# Designing a minibinder against an Imperialibacter HPt protein

## The target and its site

Our target was an HPt domain-containing protein from Imperialibacter, possibly just one domain of it. HPt domains typically relay phosphoryl groups in signalling.

The target sequence: MNTAVTLEQPKPLNIDFSIYTDDDQEFKKELCLLLVDNVKELHAALQESVQAGNLATFSATCHKVAVSIDMIDDHHVNTLIEKVKDAFYAQHPLLIAQYTSRLSAALLQLVIDIEAEIAMR

The starting binder, 80 residues long: MNEKLKEEFRKTASKYPVIFKNGISAEEVIELALEKADNFGFQFLLARFSKSAAKNPKKGLTVLKFIAKFLGIPFEKPSQ

Here is the predicted structure of the unmutated complex.
């Protein structure tokens, strides 16, 4: 039995692990660890881009972790990524603040969700 | 990624006679993934492919299909 230390209740992932891992639990765990690392890297890159006032770090990191984001296929996260990019491109300070805050929270929640999946055996 | 490791991935791929979309071979899938090995996901999956194939050919095939899917080269289905 595992106790999760979370700010929010874990939510089920959209990933159908049985298709990709052929029920190999060690591969599933390794995949989930990769996904957590990549989402955390994207979250850090988002914060860096907000502080810098431009998308350079965030966009480069999106490209670097694209496979992981595609595997997760979280519609909410994917939509917020695009809205953040659109807000920066349009140079709209209010929309930038709004969507980067929402994406930051969504990425942190996604880490919680993936870590809960690792804890399930 | 060093050249010895890349050659290990190629050698492992040669053991898989499977054919992907548009007649693409397992070896070609691995070559395409090696071109993108700076991507974290492909780097991880390549390493996993070698490890899984050594344990069980079926597990290696599962990882190979994963790599191909993310290259846009899914395993061909005849119903198309």
């Amino acid at each position: 039995m595992n106790t999760a230390v979370t700010l929010e209740q874990p939510k089920p992932l959209n990933i159908d692990f049985s298709i990709y891992t052929d029920d190999d639990q060690e591969f599933k765990k390794e995949l989930c660890l990769l996904l957590v690392d990549n989402v955390k890297e994207l979250h850090a890159a988002l914060q860096e881009s907000v502080q810098a006032g431009n998308l350079a770090t965030f966009s480069a990191t999106c490209h670097k972790v694209a496979v992981s984001i595609d595997m997760i296929d979280d519609h909410h996260v994917n939509t917020l990524i695009e809205k953040v990019k659109d807000a920066f491109y349009a140079q709209h300070p209010l929309l930038i603040a709004q969507y980067t805050s929402r994406l930051s929270a969504a990425l942190l929640q996604l880490v919680i969700d993936i870590e809960a999946e690792i804890a399930m055996r | 990624m060093n050249e010895k490791l890349k050659e290990e991935f190629r050698k492992t791929a040669s053991k898989y006679p499977v054919i992907f979309k548009n007649g693409i071979s397992a070896e070609e899938v691995i070559e395409l993934a090696l071109e993108k090995a700076d991507n974290f996901g492909f780097q991880f999956l390549l390493a996993r492919f070698s490890k899984s194939a050594a344990k069980n050919p079926k597990k290696g095939l599962t990882v190979l299909k994963f790599i191909a899917k993310f290259l846009g080269i899914p395993f061909e289905k005849p119903s198309q």

The site was mostly helical. On the target, it included the aromatic Y20 and F27, the aliphatic L31, L34, V67 and M71, the acidic D22, D24, E30 and E41, and the polar H63 and K64.

Everything said here about structures and binding comes from computational prediction, not measurement. At each step, a script applied mutations to the best design so far, the incumbent. The first incumbent was the starting binder, for which no binding pose could be assigned with confidence.

## Helices 3 and 4 of the binder

In step 1, K51->Q in helix 3 and K69->E in helix 4 ranked lower than the start. Together they made the binder more negative, perhaps unhelpful near an acidic site, but neither design docked convincingly enough to tell.

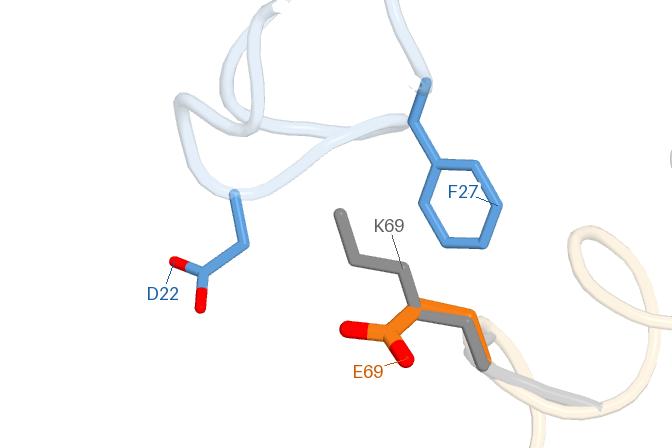
K69->E near target D22 and F27, with the old binder laid onto the new pose, the old side chain gray, the new one orange and target residues blue. The close-ups each come from a single predicted structure, whose polar contacts are dashed; only those that persist from model to model count as bonds in the text.

Step 2 paired F40->N in helix 3 with K69->L, and the ranking was essentially unchanged. An aromatic ring became a small amide and a charge became a hydrocarbon, yet the placement remained uncertain. The start stayed on.

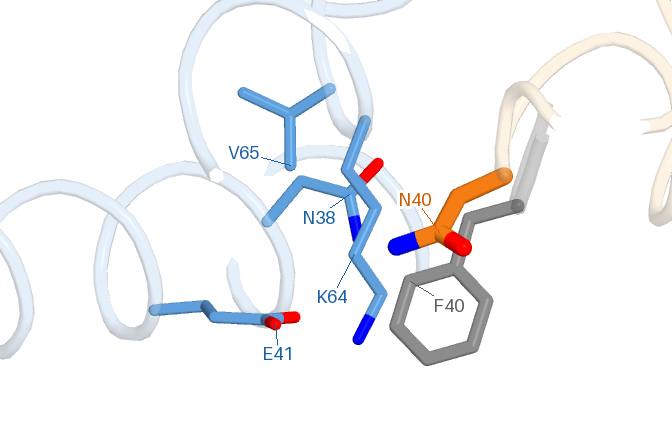
F40->N with target N38, E41, K64 and V65.

Step 3, F66->V and K69->R in helix 4, performed about as well as the start in silico. Contacts did emerge: the valine rested against target Y20, and the arginine grazed target I19 and Y20. They brought no advantage, so neither mutation was kept.

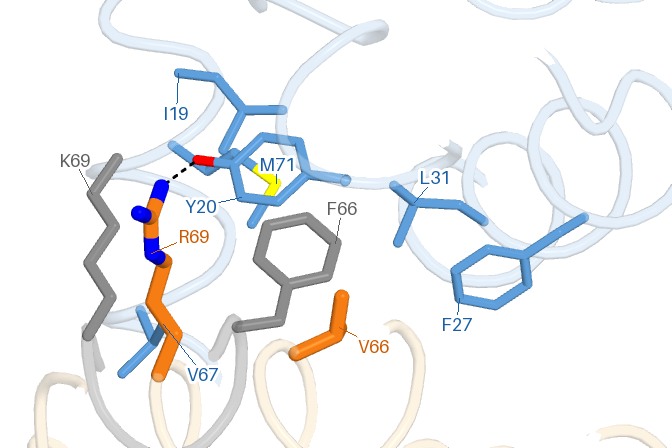
F66->V and K69->R with target I19, Y20, F27, L31, V67 and M71.

In step 4, L45->F in helix 3 and F66->A were predicted to strengthen binding greatly. Where the pose had been unresolved, the new ring now nestled among target Y20, F27, L31 and M71, and the alanine lay against target Y20. Plausibly, the ring filled a hydrophobic patch while the smaller residue let helix 4 approach, though their contributions could not be separated. This design became the incumbent.

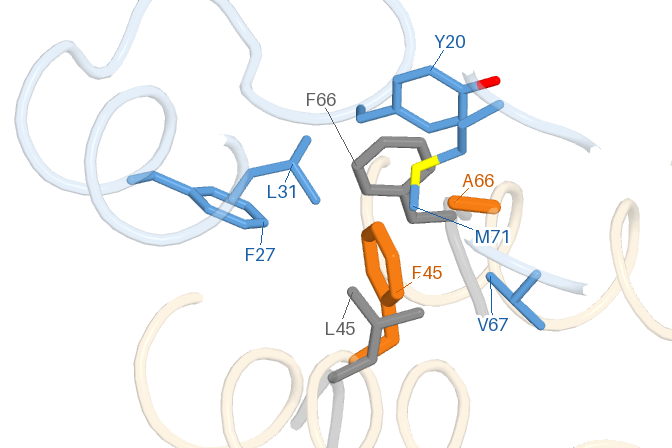
L45->F and F66->A with target Y20, F27, L31, V67 and M71.

## Helix 3 and the surface around target F27

Step 5 brought G41->D and R48->F, and ranked far lower. The binder's glycine had sat just within reach of target L34, K64 and V67, perhaps leaving little room for a carboxylate. Its arginine had lain against target F27 and formed salt bridges with D24 and E30, which phenylalanine cannot do. The mutant had no reliable pose, and either change could have been responsible.

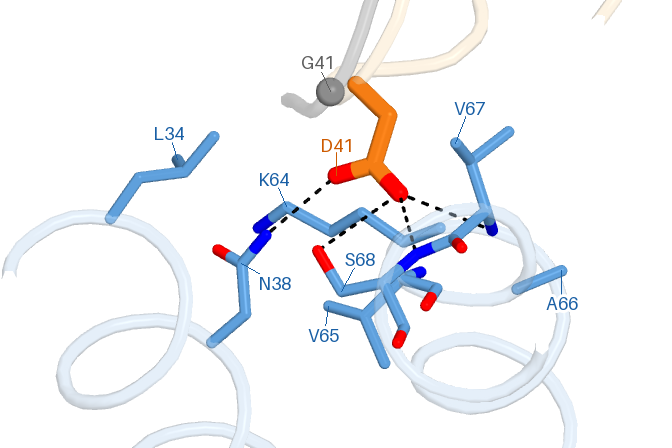
G41->D with target L34, N38, K64, V65, A66, V67 and S68.

F42->V and F45->V, in step 6, underperformed badly in silico. Binder F42 had covered target V67, while F45 had occupied the patch between target Y20 and M71. Short, branched valines probably could not span those surfaces, and the docking became uncertain.

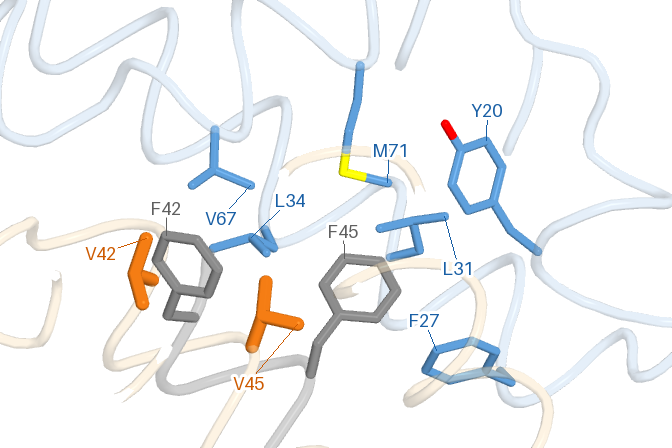
F45->V and F42->V with target Y20, F27, L31, L34, V67 and M71.

Step 7 combined F45->W with V63->I in helix 4, and was predicted to weaken binding sharply. Both larger residues kept their partners, with the isoleucine still on target F27. The losses came elsewhere: binder F40 left target E41 and V65, and binder T62 left target D22. Extra bulk in the middle may have lifted the edges of the interface.

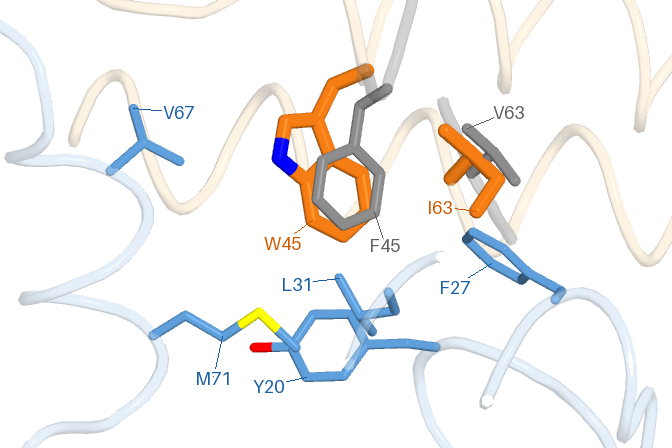
F45->W and V63->I with target Y20, F27, L31, V67 and M71.

In step 8, D38->F in a binder loop and F44->D in helix 3 ranked far below the incumbent. The loop aspartate had only brushed target K64, but binder F44 had been seated against target F27, E30, L31 and L34. A carboxylate there would face both hydrophobic side chains and another acid, a likely reason that no dependable pose remained.

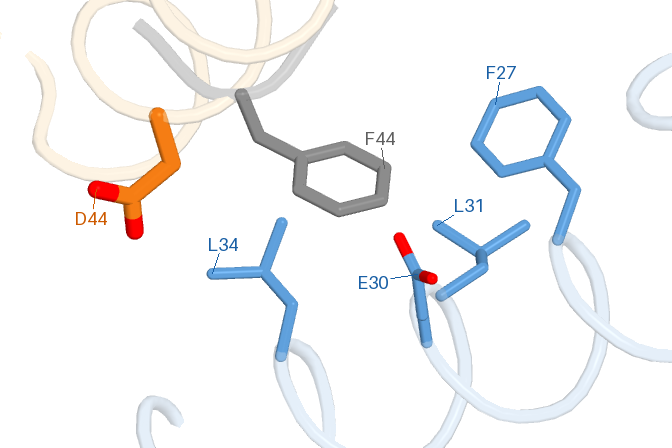
F44->D with target F27, E30, L31 and L34.

Step 9, F40->M with V63->M, also underperformed by a wide margin in silico. Binder F40 had lain across target N38, E41, K64 and V65, with a backbone-to-backbone hydrogen bond to K64, while binder V63 had touched target F27. With flexible methionines in both places, the pose lost its definition, suggesting that shape mattered beyond hydrophobicity.

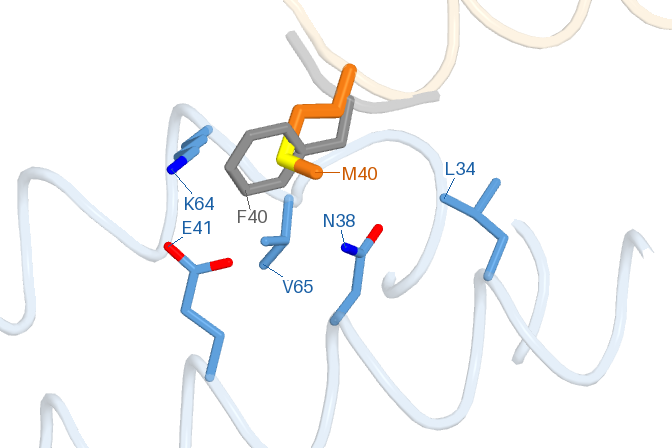
F40->M with target L34, N38, E41, K64 and V65.

In step 10, R48->K and F70->I, the latter in helix 4, outperformed the incumbent in silico. Lysine kept the arginine's contact with target F27 and its salt bridge to E30, but not the one to D24. Isoleucine kept target Y20 and V67 while releasing M71.

Elsewhere, binder D38 gained a hydrogen bond to target H63, and binder K69 reached target I19. Meanwhile, binder F45 and T62 slipped off target Y20, and binder K55 lost its salt bridge to target D24. These mixed changes did not clearly explain the gain. Both mutations were carried forward.

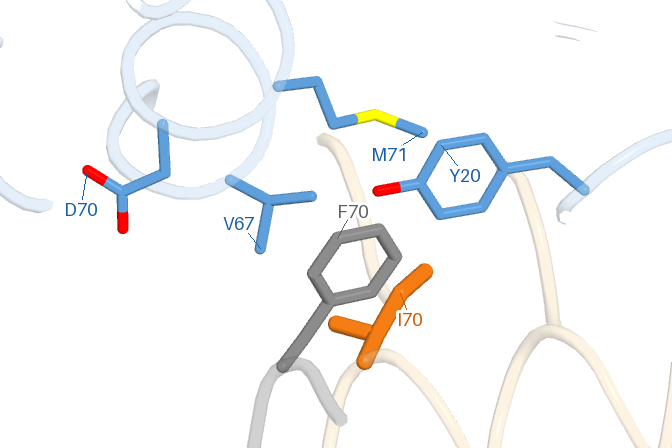
F70->I with target Y20, V67, D70 and M71.

## The aromatic positions of helix 3 and their neighbours

Step 11 introduced F44->I and F45->I, which were predicted to weaken binding substantially. Of their former target partners, position 44 kept only L34 and position 45 only F27. The binder's loop also lost its hydrogen bonds to target H63 and its contact with V67. Binder K48 and A66 picked up some packing, but isoleucines apparently could not replace the broad faces of the rings.

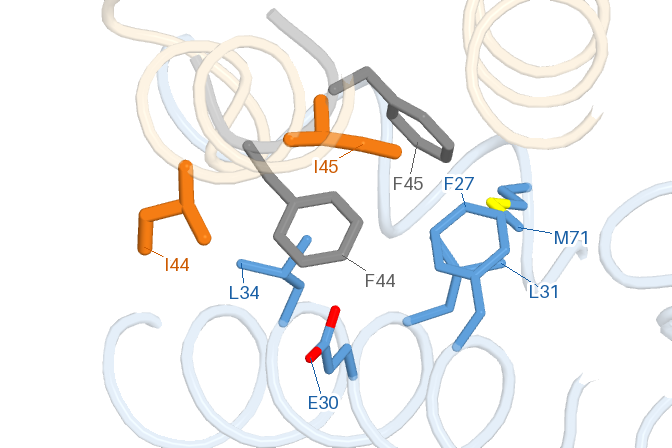
F44->I and F45->I with target F27, E30, L31, L34 and M71.

With F44->W and V63->W, step 12 ranked much lower. The pose shifted: binder W44 left target F27, E30 and L31, sitting against L34 and N38 and hydrogen bonding to the K64 backbone. Binder W63 took over much of the vacated surface and hydrogen bonded to target E30. Despite other new contacts, the loop lost its hold on target H63. The tryptophans seemed too large for the previous arrangement.

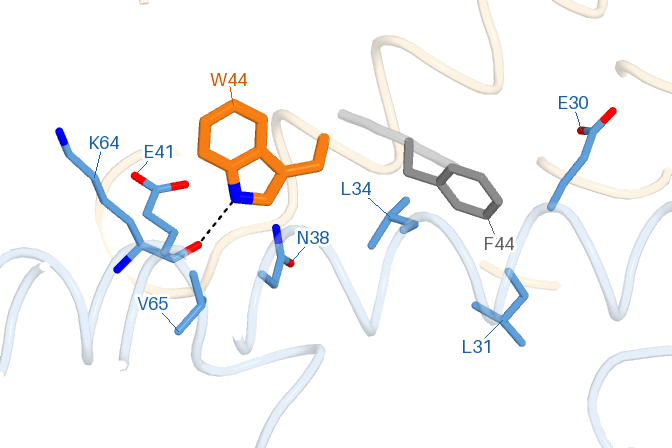
F44->W with target E30, L31, L34, N38, E41, K64 and V65.

In step 13, D38->F and F44->Y underperformed in silico. Binder position 38 exchanged its hydrogen bond to target H63 for packing against it. The tyrosine kept target F27 and L34 and hydrogen bonded to E30, but no longer packed against E30 or L31. That polar bond may have been a poor trade for snug burial, though the loop mutation could share the blame.

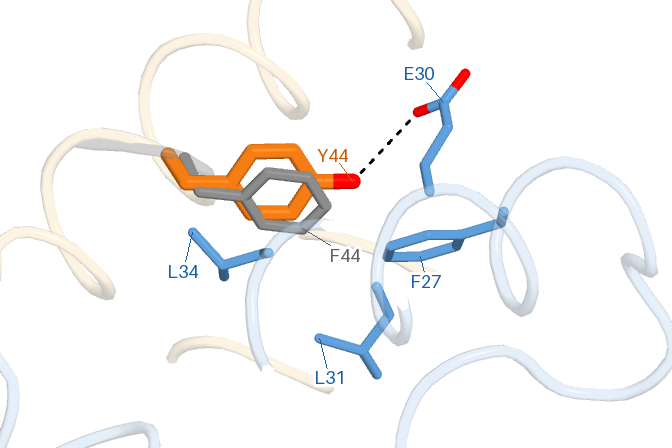
F44->Y with target F27, E30, L31 and L34.

Step 14 tried F40->M with I70->E, and predicted binding weakened markedly. Methionine held on to target K64 but lost N38, E41 and V65. The glutamate retained its packing, added target M71 and hydrogen bonded to Y20, as did binder K69. However, it put a negative charge in hydrophobic surroundings close to target D70, which was probably costly. Binder F45 also lost target L31.

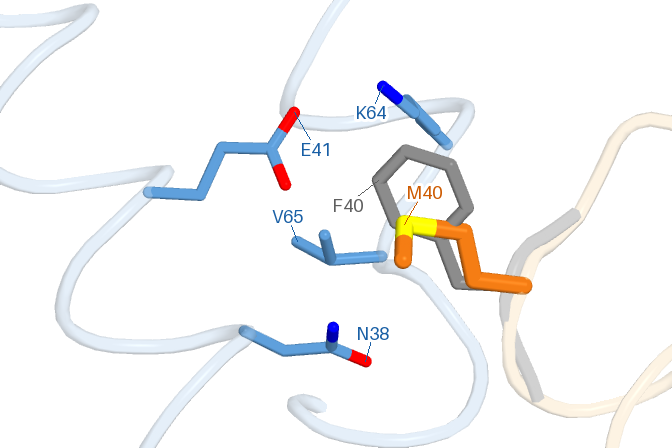
F40->M with target N38, E41, K64 and V65.

F40->L and F44->Y, in step 15, ranked lower than the incumbent. Like methionine, leucine preserved only the packing and backbone bond with target K64. Tyrosine again bonded to target E30 and lost L31, while binder T62 gained target F27. The backbone bond alone did not appear to account for the value of binder F40.

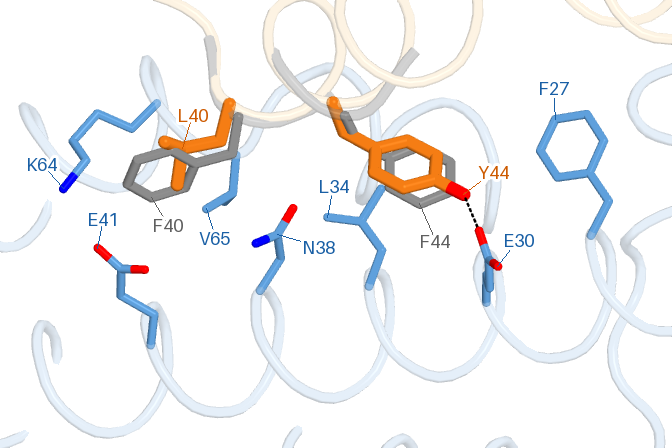
F40->L and F44->Y with target F27, E30, L34, N38, E41, K64 and V65.

## The loop and the two ends of the helix 3 interface

In step 16, N39->H in the loop and F42->M were predicted to strengthen binding. Like the asparagine, histidine hydrogen bonded to the backbone of target H63 and touched V67, but it also packed against target H63 and A66. Methionine only skimmed target V67, where phenylalanine had rested. Binder D38 added packing on target H63, and binder F45 regained target Y20. The broader loop contact was a plausible cause, though not an isolated one. This became the new incumbent.

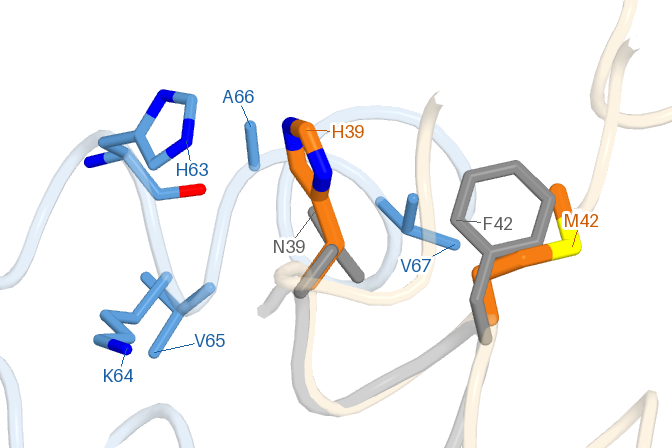
N39->H and F42->M with target H63, K64, V65, A66 and V67.

Step 17, F44->Y with K48->T, ranked far lower. Binder F44 and K48 had both contacted target F27 and E30, the lysine through its hydrocarbon stem and charged tip. Threonine offered neither that reach nor that charge, and the pose became uncertain. Earlier Y44 variants had stayed docked, hinting that losing the lysine deepened the penalty.

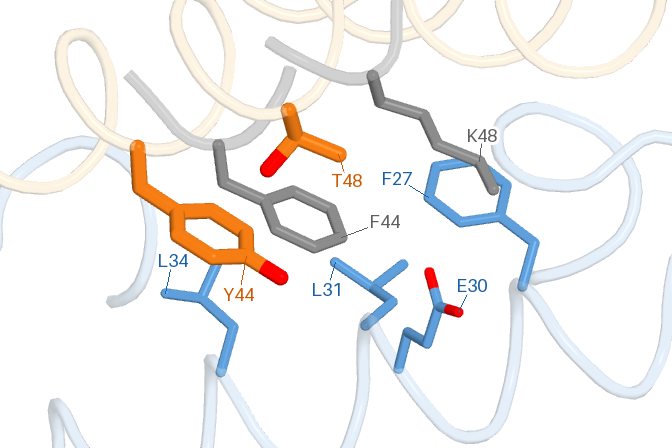
F44->Y and K48->T with target F27, E30, L31 and L34.

## What this target wants from a binder

The best design came from step 16 and carried N39->H, F42->M, L45->F, R48->K, F66->A and F70->I. It ranked far above the start, with a confidently predicted interface.

Its sequence: MNEKLKEEFRKTASKYPVIFKNGISAEEVIELALEKADHFGMQFFLAKFSKSAAKNPKKGLTVLKAIAKILGIPFEKPSQ

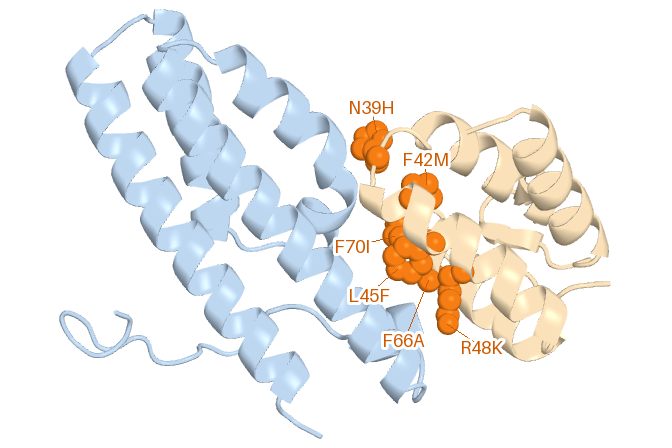
The final complex, with the target pale blue, the binder pale orange and side chains that differ from the start as orange spheres.

The predictions favored phenylalanine at binder positions 40, 44 and 45. F40 spanned target N38, E41, K64 and V65; F44 covered target F27, E30, L31 and L34; and F45 joined target Y20, F27, L31 and M71. Once these rings were seated, every variant replacing one ranked lower, although each carried a second mutation.

Around them, the models favored a long, positive side chain at binder position 48, facing target E30, and loop residues able both to hydrogen bond and to pack at target H63, here D38 and H39. On helix 4, they favored modest hydrophobic side chains: V63 against target F27, A66 against Y20, and I70 against Y20, V67 and M71. Binder T62, hydrogen bonded to target D22, and K69, against target I19, completed that edge.

The predictions argued against acids at binder positions 41, 44 and 70, extra bulk at 44, 45 and 63, and trading the central rings for aliphatic side chains. Above all, they favored a close hydrophobic fit, even over variants that offered new hydrogen bonds.